A walk through minibinder variants against EngB

The starting design was a helical minibinder of 94 residues that lay with its second helix along the target and its third helix lending support. The target was the probable GTP-binding protein EngB from Alphaproteobacteria. All structures and binding effects described here were computed, and would need experiments to confirm them.

Target sequence: MSAPSAEALEAGRVLFSGPCSFVKSVVALGDLPPADRPEICVAGRSNVGKSSLLNALTGRRALARTSTTPGRTQALNYFDLGGALYLVDLPGYGFAKAPKKLVAEWQALMRGYLSGRAALRRACLLIDSRHGPKPVDEEIMALLDKAAVSFQIVLTKADKPASAALERVREATLAAAARHPAAHPELLVTSARTGHGIAEMRAAIAALIDPA

Starting binder sequence: SIFGIVEKELNEIAKKILKLFKKSLKEAKKKKGKLTKYDLEVILYDFAKQLHDLLQKRVDEIPDAEEALSKIAEKIFKKFLKEAEKLVDIYAKQ

The predicted pose of the binder on its target:
């Protein structure tokens, strides 16, 4: 529950200041890169602010500009952080206009990835701070529990709600997370717009490279 | 008014995304020769999701007007879907 140490903050800064490069888009589990380094994934509902948060973490505005490539929105997008860590951008979920066949393919890909990817150290589950978890987020938490994948909830867009509303959402989200064995006990609270919580999130991710 | 200015911006975003969608359909057909209905629906979904995200991002940047701007964005998004689905239907018949 405490603020990260100066050492943890510096490790996060160093990791995200180094090279960050796109590796590949994966639409089938057979195409995953070798599991030769730790990785973390980032998941969330459509419109949760995932691309803005990833850009804030990496400082890389151009990473998203190739969105015109077919299959990009339903693919796992692998980014390499300095040879030390894979940062895996999962497709957004919960967009009601998705074709049913595409939703089924996404679900199968996610189940296979989460349950079979030994290098995966944690999923960052993004939740909009204006309202907290939706039913579809609870479904993803249950999937993470079943796959035995540690996850940490990251509240996004924390600049939007008033302070009292934010605290209520934070408390409710902690209570919801407590029902899930795979949930990390601490939330991260972030705003890509203001930069709030970004250094803390970098520190949390960097800690997963060489856990004590 | 501020709503008029933002509505114009949202419409310009939608027009740009529609142009990119048209280009992507042409490029996909050139590469594959024949596009299945599923291929077309995946391409449509990719651009629809991108547009939805961009419109919501812009609405989120405007304080204290979220409800009214969200209705405007929804109308613009629905118009995009109608236009894009017509193109999907045309390509599906080729």
């Amino acid at each position: 529950m405490s603020a990260p140490s100066a050492e943890a903050l510096e490790a996060g800064r160093v990791l995200f200041s180094g090279p960050c490069s796109f590796v590949k888009s994966v639409v089938a589990l057979g195409d995953l890169p070798p599991a030769d380094r730790p990785e973390i994934c980032v998941a969330g509902r459509s419109n949760v602010g995932k691309s803005s948060l990833l850009n804030a973490l990496t400082g890389r505005r151009a990473l998203a500009r190739t969105s015109t490539t077919p299959g990009r929105t339903q693919a796992l997008n692998y980014f390499d952080l300095g040879g030390a860590l894979y940062l895996v951008d999962l497709p957004g979920y919960g967009f009601a206009k998705a074709p049913k066949k595409l939703v089924a393919e996404w679900q199968a890909l996610m189940r296979g990835y989460l349950s079979g990817r030994a290098a995966l150290r944690r999923a960052c589950l993004l939740i909009d701070s204006r309202h907290g978890p939706k039913p579809v987020d609870e479904e993803i938490m249950a999937l993470l529990d079943k796959a035995a994948v540690s996850f940490q909830i990251v509240l996004t867009k924390a600049d939007k709600p008033a302070s009292a509303a934010l605290e209520r959402v934070r408390e409710a989200t902690l209570a919801a997370a407590a029902r899930h064995p795979a949930a990390h006990p601490e939330l991260l609270v972030t705003s890509a717009r203001t930069g709030h919580g970004i250094a803390e999130m970098r520190a949390a991710i960097a800690a997963l490279i060489d856990p004590a | 008014s501020i709503f008029g200015i933002v509505e114009k911006e949202l419409n310009e975003i939608a027009k740009k995304i529609l142009k990119l969608f048209k280009k992507s359909l042409k490029e996909a057909k050139k590469k594959k020769g024949k596009l299945t209905k599923y291929d077309l629906e995946v391409i449509l979904y990719d651009f629809a999701k991108q547009l939805h995200d961009l419109l919501q991002k812009r609405v989120d940047e405007i304080p204290d007007a979220e409800e009214a701007l969200s209705k405007i964005a929804e109308k613009i998004f629905k118009k995009f879907l109608k236009e894009a689905e017509k193109l999907v239907d045309i390509y599906a018949k080729q």

The site consisted mostly of target loops. The binder's Tyr45, Ala48, Lys49, His52 and Phe77 gathered around the target's Phe95. Toward one end of helix 2, binder Tyr38 met target Lys101 and Glu105, and binder Asp46 hydrogen-bonded to target Thr73 and the Gly71 backbone. At the other end, binder Asp60 formed salt bridges with target Arg130 and Lys157. Each step edited the best design so far, called the reference, and was judged against it.

The first step was A48F: probably a worse binder, by prediction. The binder's Ala48, on helix 2, had rested against target Phe95, and with phenylalanine there the complex could not be modelled reliably. A ring may simply have been too large for a space that suited a methyl group. The starting design remained the reference.

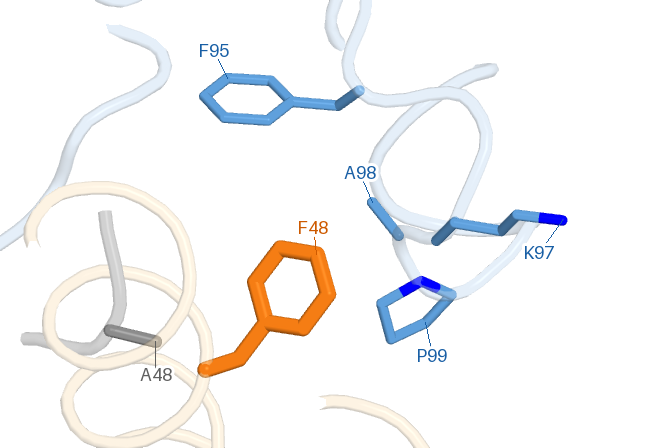
The A48F edit, with the old side chain in gray, the new one in orange, and target Phe95, Lys97, Ala98 and Pro99 in blue. The close-ups each come from a single predicted structure, whose polar contacts are dashed; only those that persist from model to model count as bonds in the text.

Relative to the reference, Q50D made the design a better predicted binder of EngB. Gln50, on helix 2, had lacked a consistent partner, whereas aspartate formed a salt bridge with target Arg72. Binder Asp46 also paired with that arginine, and binder Ile43 settled against target Pro70. A negative charge seemed to suit this arginine-bearing loop, and Q50D was carried forward.

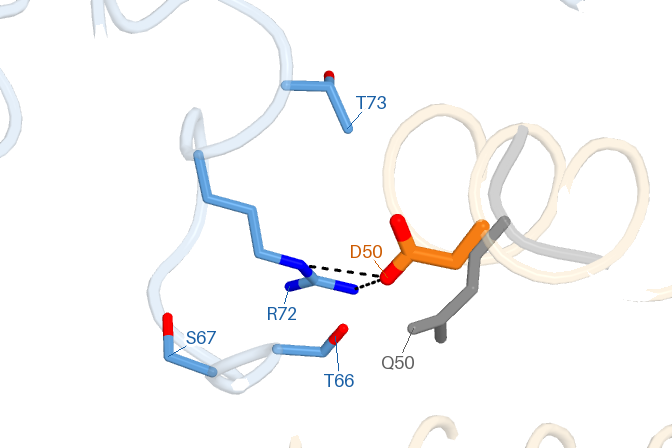
Q50D beside target Thr66, Ser67, Arg72 and Thr73.

The V42M variant's modelled grip on the target was far looser than before. Val42, on helix 2, had leaned on target Pro70, and the methionine variant found no dependable placement. Both side chains are hydrophobic, so the trouble probably lay in shape, with a long chain replacing a compact, branched one. Valine stayed.

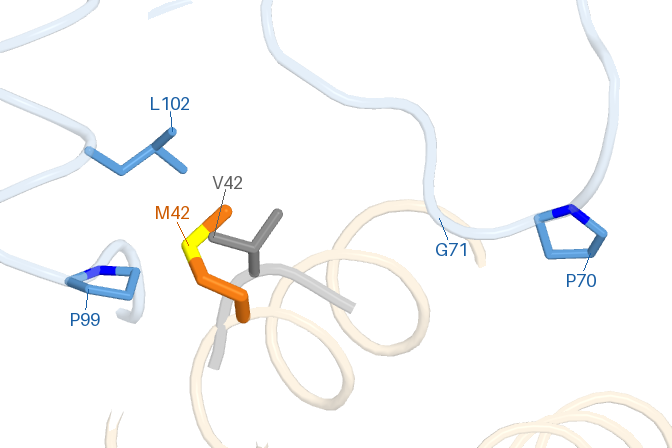
V42M with target Pro70, Gly71, Pro99 and Leu102.

Against the target, the variant combining S24Y, A48F and F77V was predicted to perform far worse than the reference. Ser24, on helix 1, had hydrogen-bonded to the backbone of target Thr68, while binder Ala48 and Phe77 had both touched target Phe95. No trustworthy complex emerged. A48F had already done harm alone, but the shares of the bulkier residue at 24 and the smaller one at 77 could not be separated. None was kept.

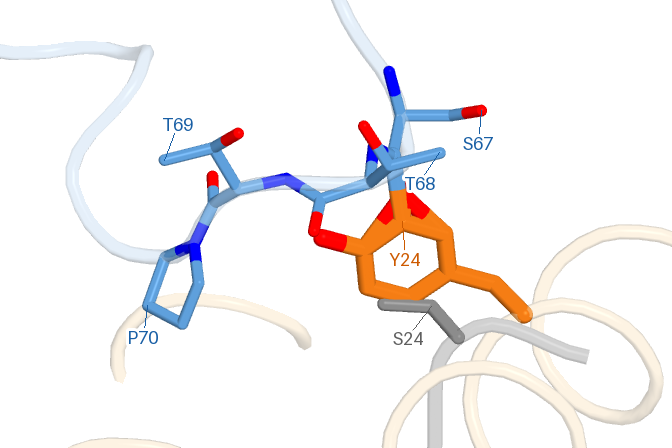
S24Y near target Ser67, Thr68, Thr69 and Pro70.

Next came K57E: by prediction, probably a better binder. Lys57, on helix 2, had only brushed target Ser52 and Asn55, and glutamate did much the same, also grazing target Ser51. Elsewhere, binder Lys49 gained a hydrogen bond to the target's Gly92 backbone, while binder Asp46 lost its salt bridge to target Arg72. These contacts offered no clear explanation, though an acid may have suited a site rich in arginine and lysine. K57E joined Q50D in the reference.

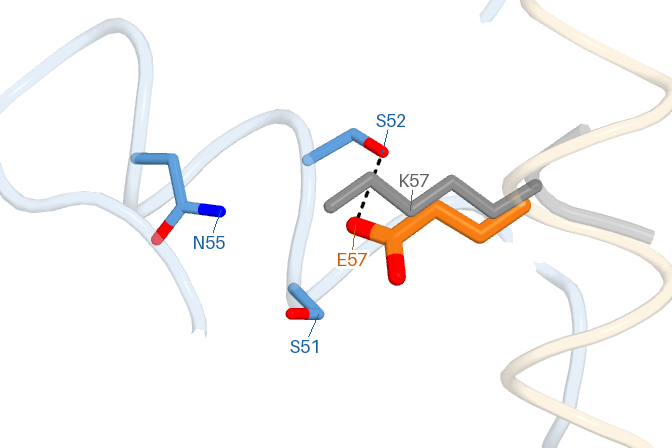
K57E with target Ser51, Ser52 and Asn55.

Compared with that reference, L20F, Y38F and D50N together made a much poorer predicted binder. On helix 1, Phe20 lost the contact leucine had made with target Thr66. Binder Phe38, lacking tyrosine's hydroxyl, stayed against target Lys101 but left Pro99. Binder Asn50, similar to aspartate in shape but uncharged, gave up the salt bridge to target Arg72. That loss was a plausible contributor, although no edit was isolated, and all were dropped.

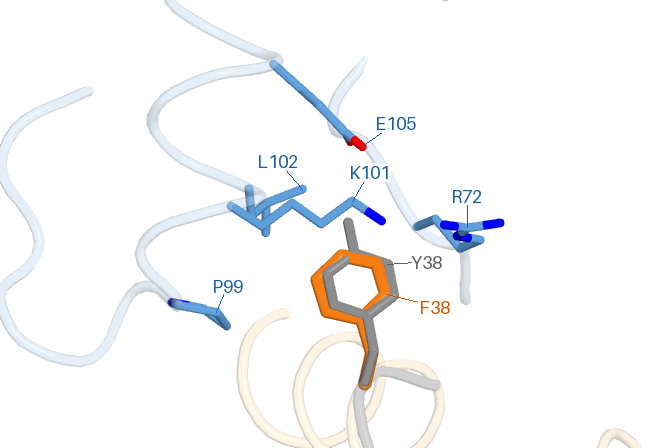
Y38F among target Arg72, Pro99, Lys101, Leu102 and Glu105.

The K49H variant's computed grip was about as tight as before. In the middle of helix 2, Lys49 had lain against target Thr73, Gly92 and Phe95, hydrogen-bonding to the Thr73 and Gly92 backbones. Histidine kept the packing on Thr73 and Phe95 and bonded to target Ser46 instead. The exchange appeared roughly even, and the reference was unchanged.

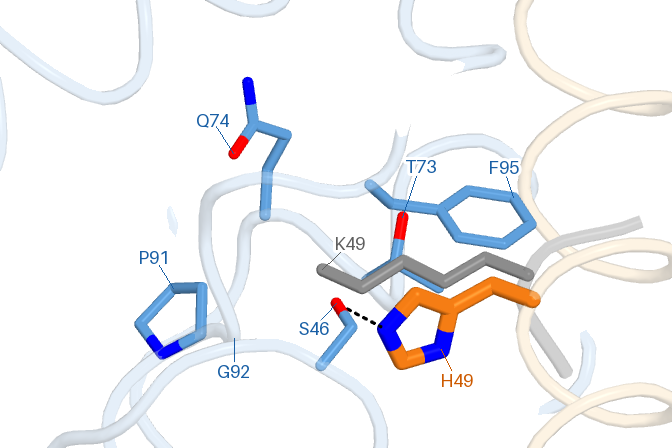
K49H with target Ser46, Thr73, Gly92 and Phe95.

Against EngB, the variant carrying D50W, D53Q and E57Q was expected to perform worse than the reference. Each edit removed a negative charge from helix 2. Trp50 lay along target Thr68, Thr69 and Pro70 in place of the salt bridge to Arg72. Binder Gln53 lost aspartate's hydrogen bond to target Ser46, and binder Gln57 only skimmed target Ser52. The added packing apparently did not repay the lost polar interactions, and the edits were set aside.

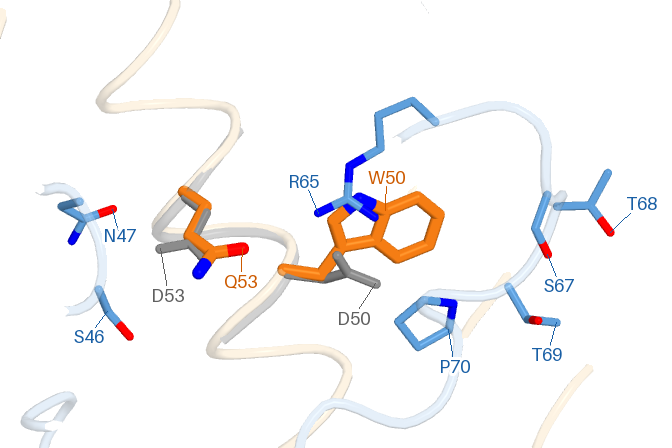
D50W and D53Q with target Ser46, Asn47, Arg65, Thr68, Thr69 and Pro70.

Then came Y38K: probably a far worse binder, as modelled. Tyr38, early in helix 2, had rested on target Pro99 and Lys101. Lysine traded that packing for a salt bridge with target Glu105. A new salt bridge need not be a net gain, and this one probably could not make up for losing the ring and placing a positive charge near target Lys101. Tyrosine was retained.

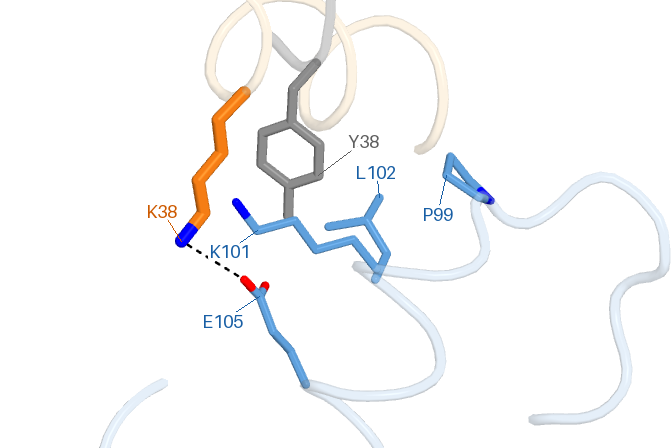
Y38K beside target Pro99, Lys101, Leu102 and Glu105.

Relative to the reference, F77L gave a roughly equivalent predicted binder. From helix 3, leucine reached target Phe95 as phenylalanine had, although binder His52 lost its hydrogen bond to target Asn47. This suggested that a sizeable hydrophobic side chain could serve here without being aromatic. The edit was not adopted.

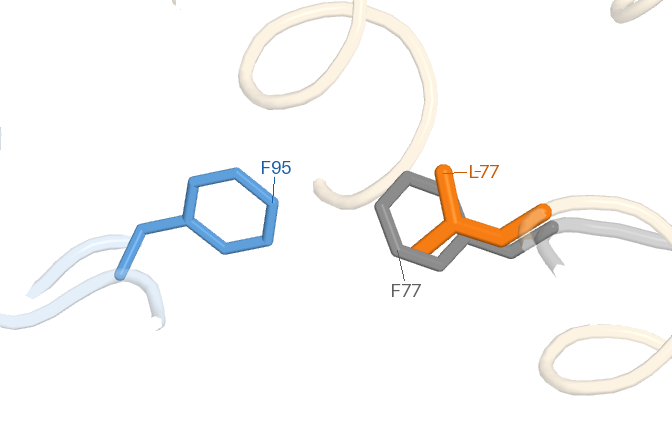
F77L next to target Phe95.

With D53H, D60E and F77Y, the modelled grip was looser than before. Binder His53 lost the hydrogen bond to target Ser46. Late in helix 2, Glu60 kept the salt bridge to target Lys157, but not aspartate's packing there or its backbone hydrogen bond with target Lys160. Binder Tyr77 hardly reached target Phe95, and binder Ala48 also came away from that ring. Several small losses may have added up, and the reference stood.

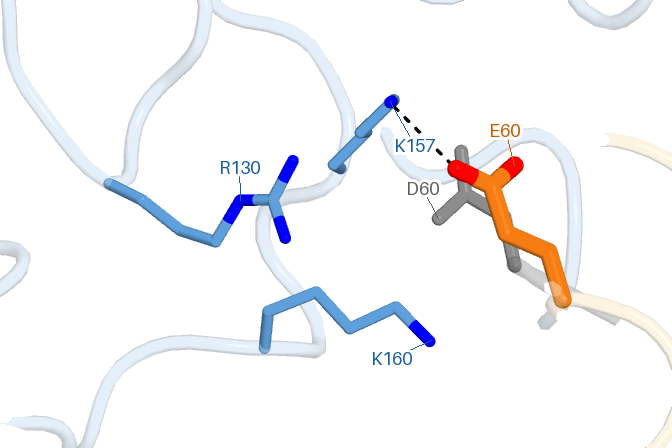
D60E with target Arg130, Lys157 and Lys160.

Against the target, the K49F variant was predicted to perform on par with the reference. Phenylalanine could not make lysine's hydrogen bonds to the target backbone, but it nestled among target Thr73, Gln74, Phe95 and Trp106. As with histidine, position 49 accepted a ring, and here broader packing seemed to offset the missing bonds. The reference was left as it was.

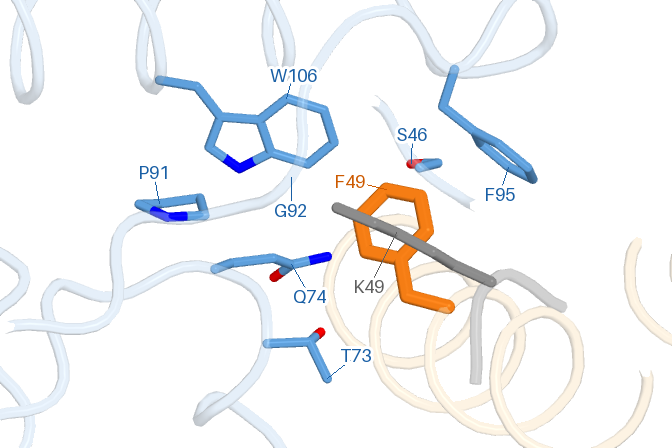
K49F among target Thr73, Gln74, Gly92, Phe95 and Trp106.

The next step combined Y38I, V42M and Y45A: by prediction, probably a far worse binder. On helix 2, Tyr45 had spread across target Phe95, Ala98, Pro99 and Leu102 and hydrogen-bonded to the Phe95 backbone, work that alanine is too small to do. The variant could not be placed on the target with any certainty. Since it also lost the ring at binder position 38 and included V42M, already very damaging alone, the cost of Y45A itself remained unknown. All were discarded.

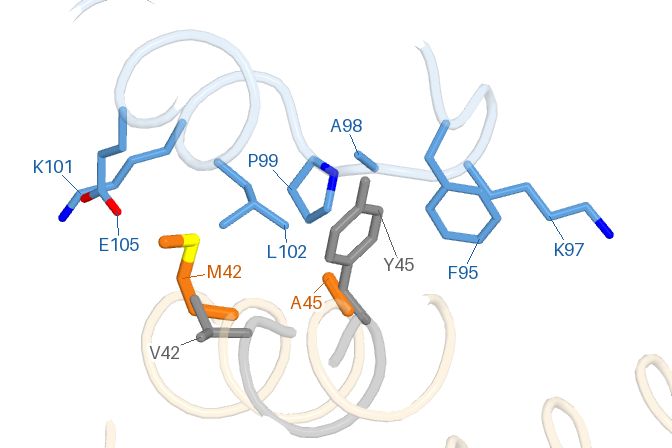
Y45A and V42M with target Phe95, Ala98, Pro99 and Leu102.

Set beside the reference, D53E made the design a better binder in the predictions. This helix 2 residue hydrogen-bonded to target Ser46 both before and after. Elsewhere, binder Glu66 gained packing against target Arg130, and binder Tyr38 left target Pro99. The contacts did not settle the cause, but glutamate's extra methylene may have let the same charge reach its partner more comfortably. D53E was carried forward with Q50D and K57E.

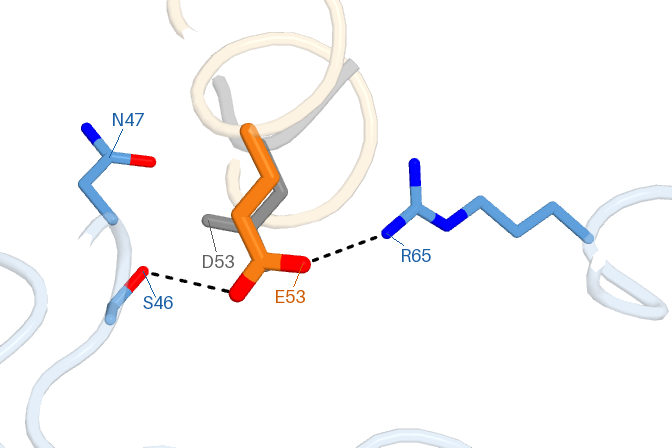
D53E beside target Ser46, Asn47 and Arg65.

The E61Q variant's predicted grip was neither clearly tighter nor looser than before. At the end of helix 2, Glu61 had only grazed target Lys160 and Arg193, and glutamine stayed in glancing contact with Arg193. Charge seemed to matter little at this fringe of the interface, and the reference kept glutamate.

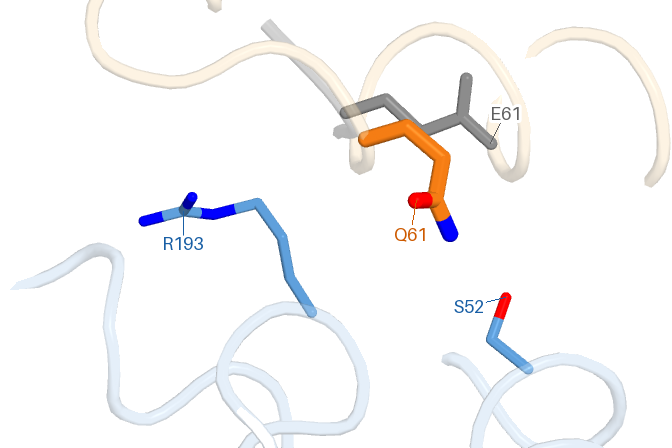
E61Q with target Ser52 and Arg193.

Against EngB, the variant with Y38D, E53L and L54V was computed to perform far worse than the reference. Binder Tyr38 had lain against target Lys101 and hydrogen-bonded to Glu105, which an aspartate might repel. Leucine at binder position 53 could not keep the side-chain bond to target Ser46, while binder Leu54 had no regular partner to lose. With no reliable bound arrangement to inspect, these remained inferences about a combined change. None of the edits was kept.

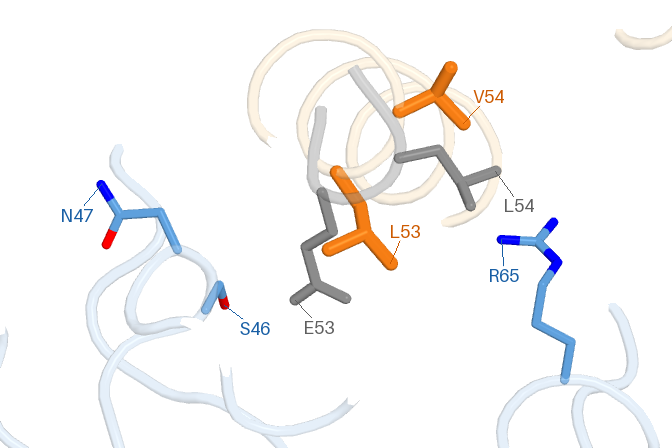
E53L and L54V near target Ser46, Asn47 and Arg65.

Another step brought F47I: probably a neutral change in predicted binding. On helix 2, Phe47 had rested against target Arg72, and isoleucine met Pro70 in the same target loop instead. Farther off, binder Glu66 lost its hold on target Arg130. Either hydrophobic side chain seemed acceptable at position 47, and phenylalanine stayed.

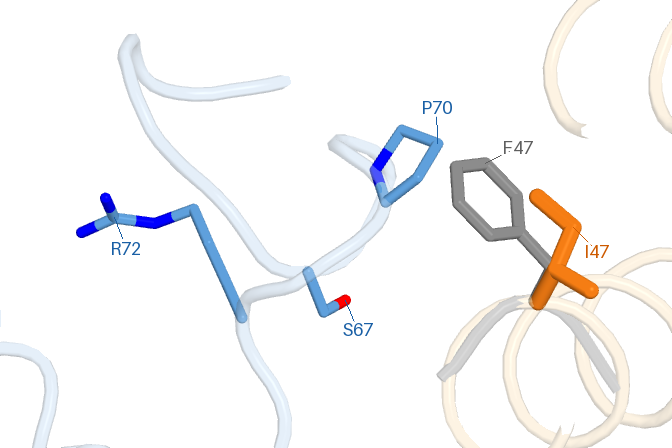
F47I with target Ser67, Pro70 and Arg72.

Relative to the reference, I17Q, K49Y and H52T together made a better predicted binder. Binder Tyr49 gave up lysine's hydrogen bond to the target's Gly92 backbone, but kept the packing on Thr73, Gly92 and Phe95 and extended it to Ser46. The smaller binder Thr52 preserved histidine's hydrogen bond to target Asn47 and its contact with Phe95. Position 17, on helix 1, had no lasting target contact in either form. Nearby, binder Asp50 gained a salt bridge to target Arg65, and binder Glu53 moved its hydrogen bond from target Ser46 to the Asn47 backbone, while binder Phe77 left target Phe95. The middle of helix 2 may have seated better, but no single edit could be credited. All three were carried forward.

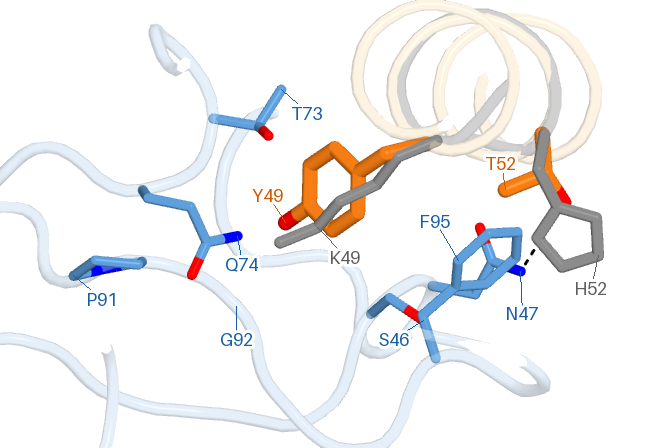
K49Y and H52T among target Ser46, Asn47, Thr73, Gly92 and Phe95.

That variant was the best overall. It carried I17Q, K49Y, Q50D, H52T, D53E and K57E, and was predicted to bind far better than the start. In its confidently modelled interface, the binder's Asp50, Glu53 and Glu57 all formed salt bridges with target Arg65, while Lys23, Ser24 and Glu27 on helix 1 met target Thr68.

Final binder sequence: SIFGIVEKELNEIAKKQLKLFKKSLKEAKKKKGKLTKYDLEVILYDFAYDLTELLQERVDEIPDAEEALSKIAEKIFKKFLKEAEKLVDIYAKQ

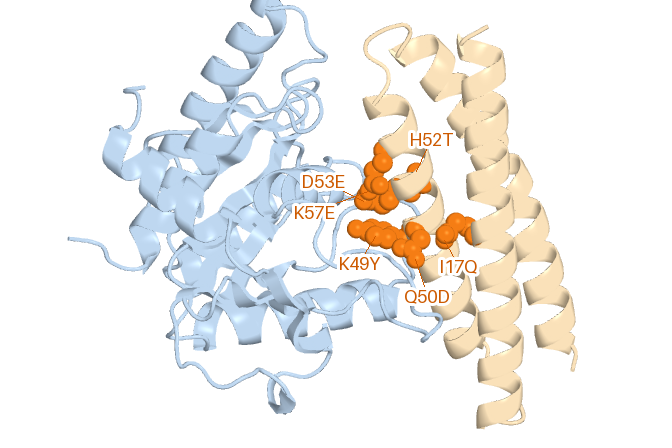
The whole final complex, with the target in pale blue, the binder in pale orange and the side chains that differ from the start as orange spheres.

Taken together, the predictions favored a binder that surrounded the target's Phe95 with well-fitted side chains and offered acids to its basic loops. Around Phe95, that meant tyrosine at binder position 45, a small residue at 48, and tyrosine at 49 with threonine at 52, a pair tested only alongside I17Q. They favored binder Tyr38 against target Lys101 and Glu105, and a compact valine at binder position 42 against target Pro70. Among the binder's acids, Asp46 and Asp50 faced target Arg72, Asp50 joined Glu53 and Glu57 around target Arg65, and Asp60 and Glu66 met target Lys157 and Arg130, respectively. Binder positions 47, 49, 61 and 77 tolerated the single edits tried. The changes to avoid, according to the predictions, were a bulky ring at 48, methionine at 42, lysine at 38, and combinations that stripped away the tyrosines at 38 and 45 or the acids in the middle of helix 2.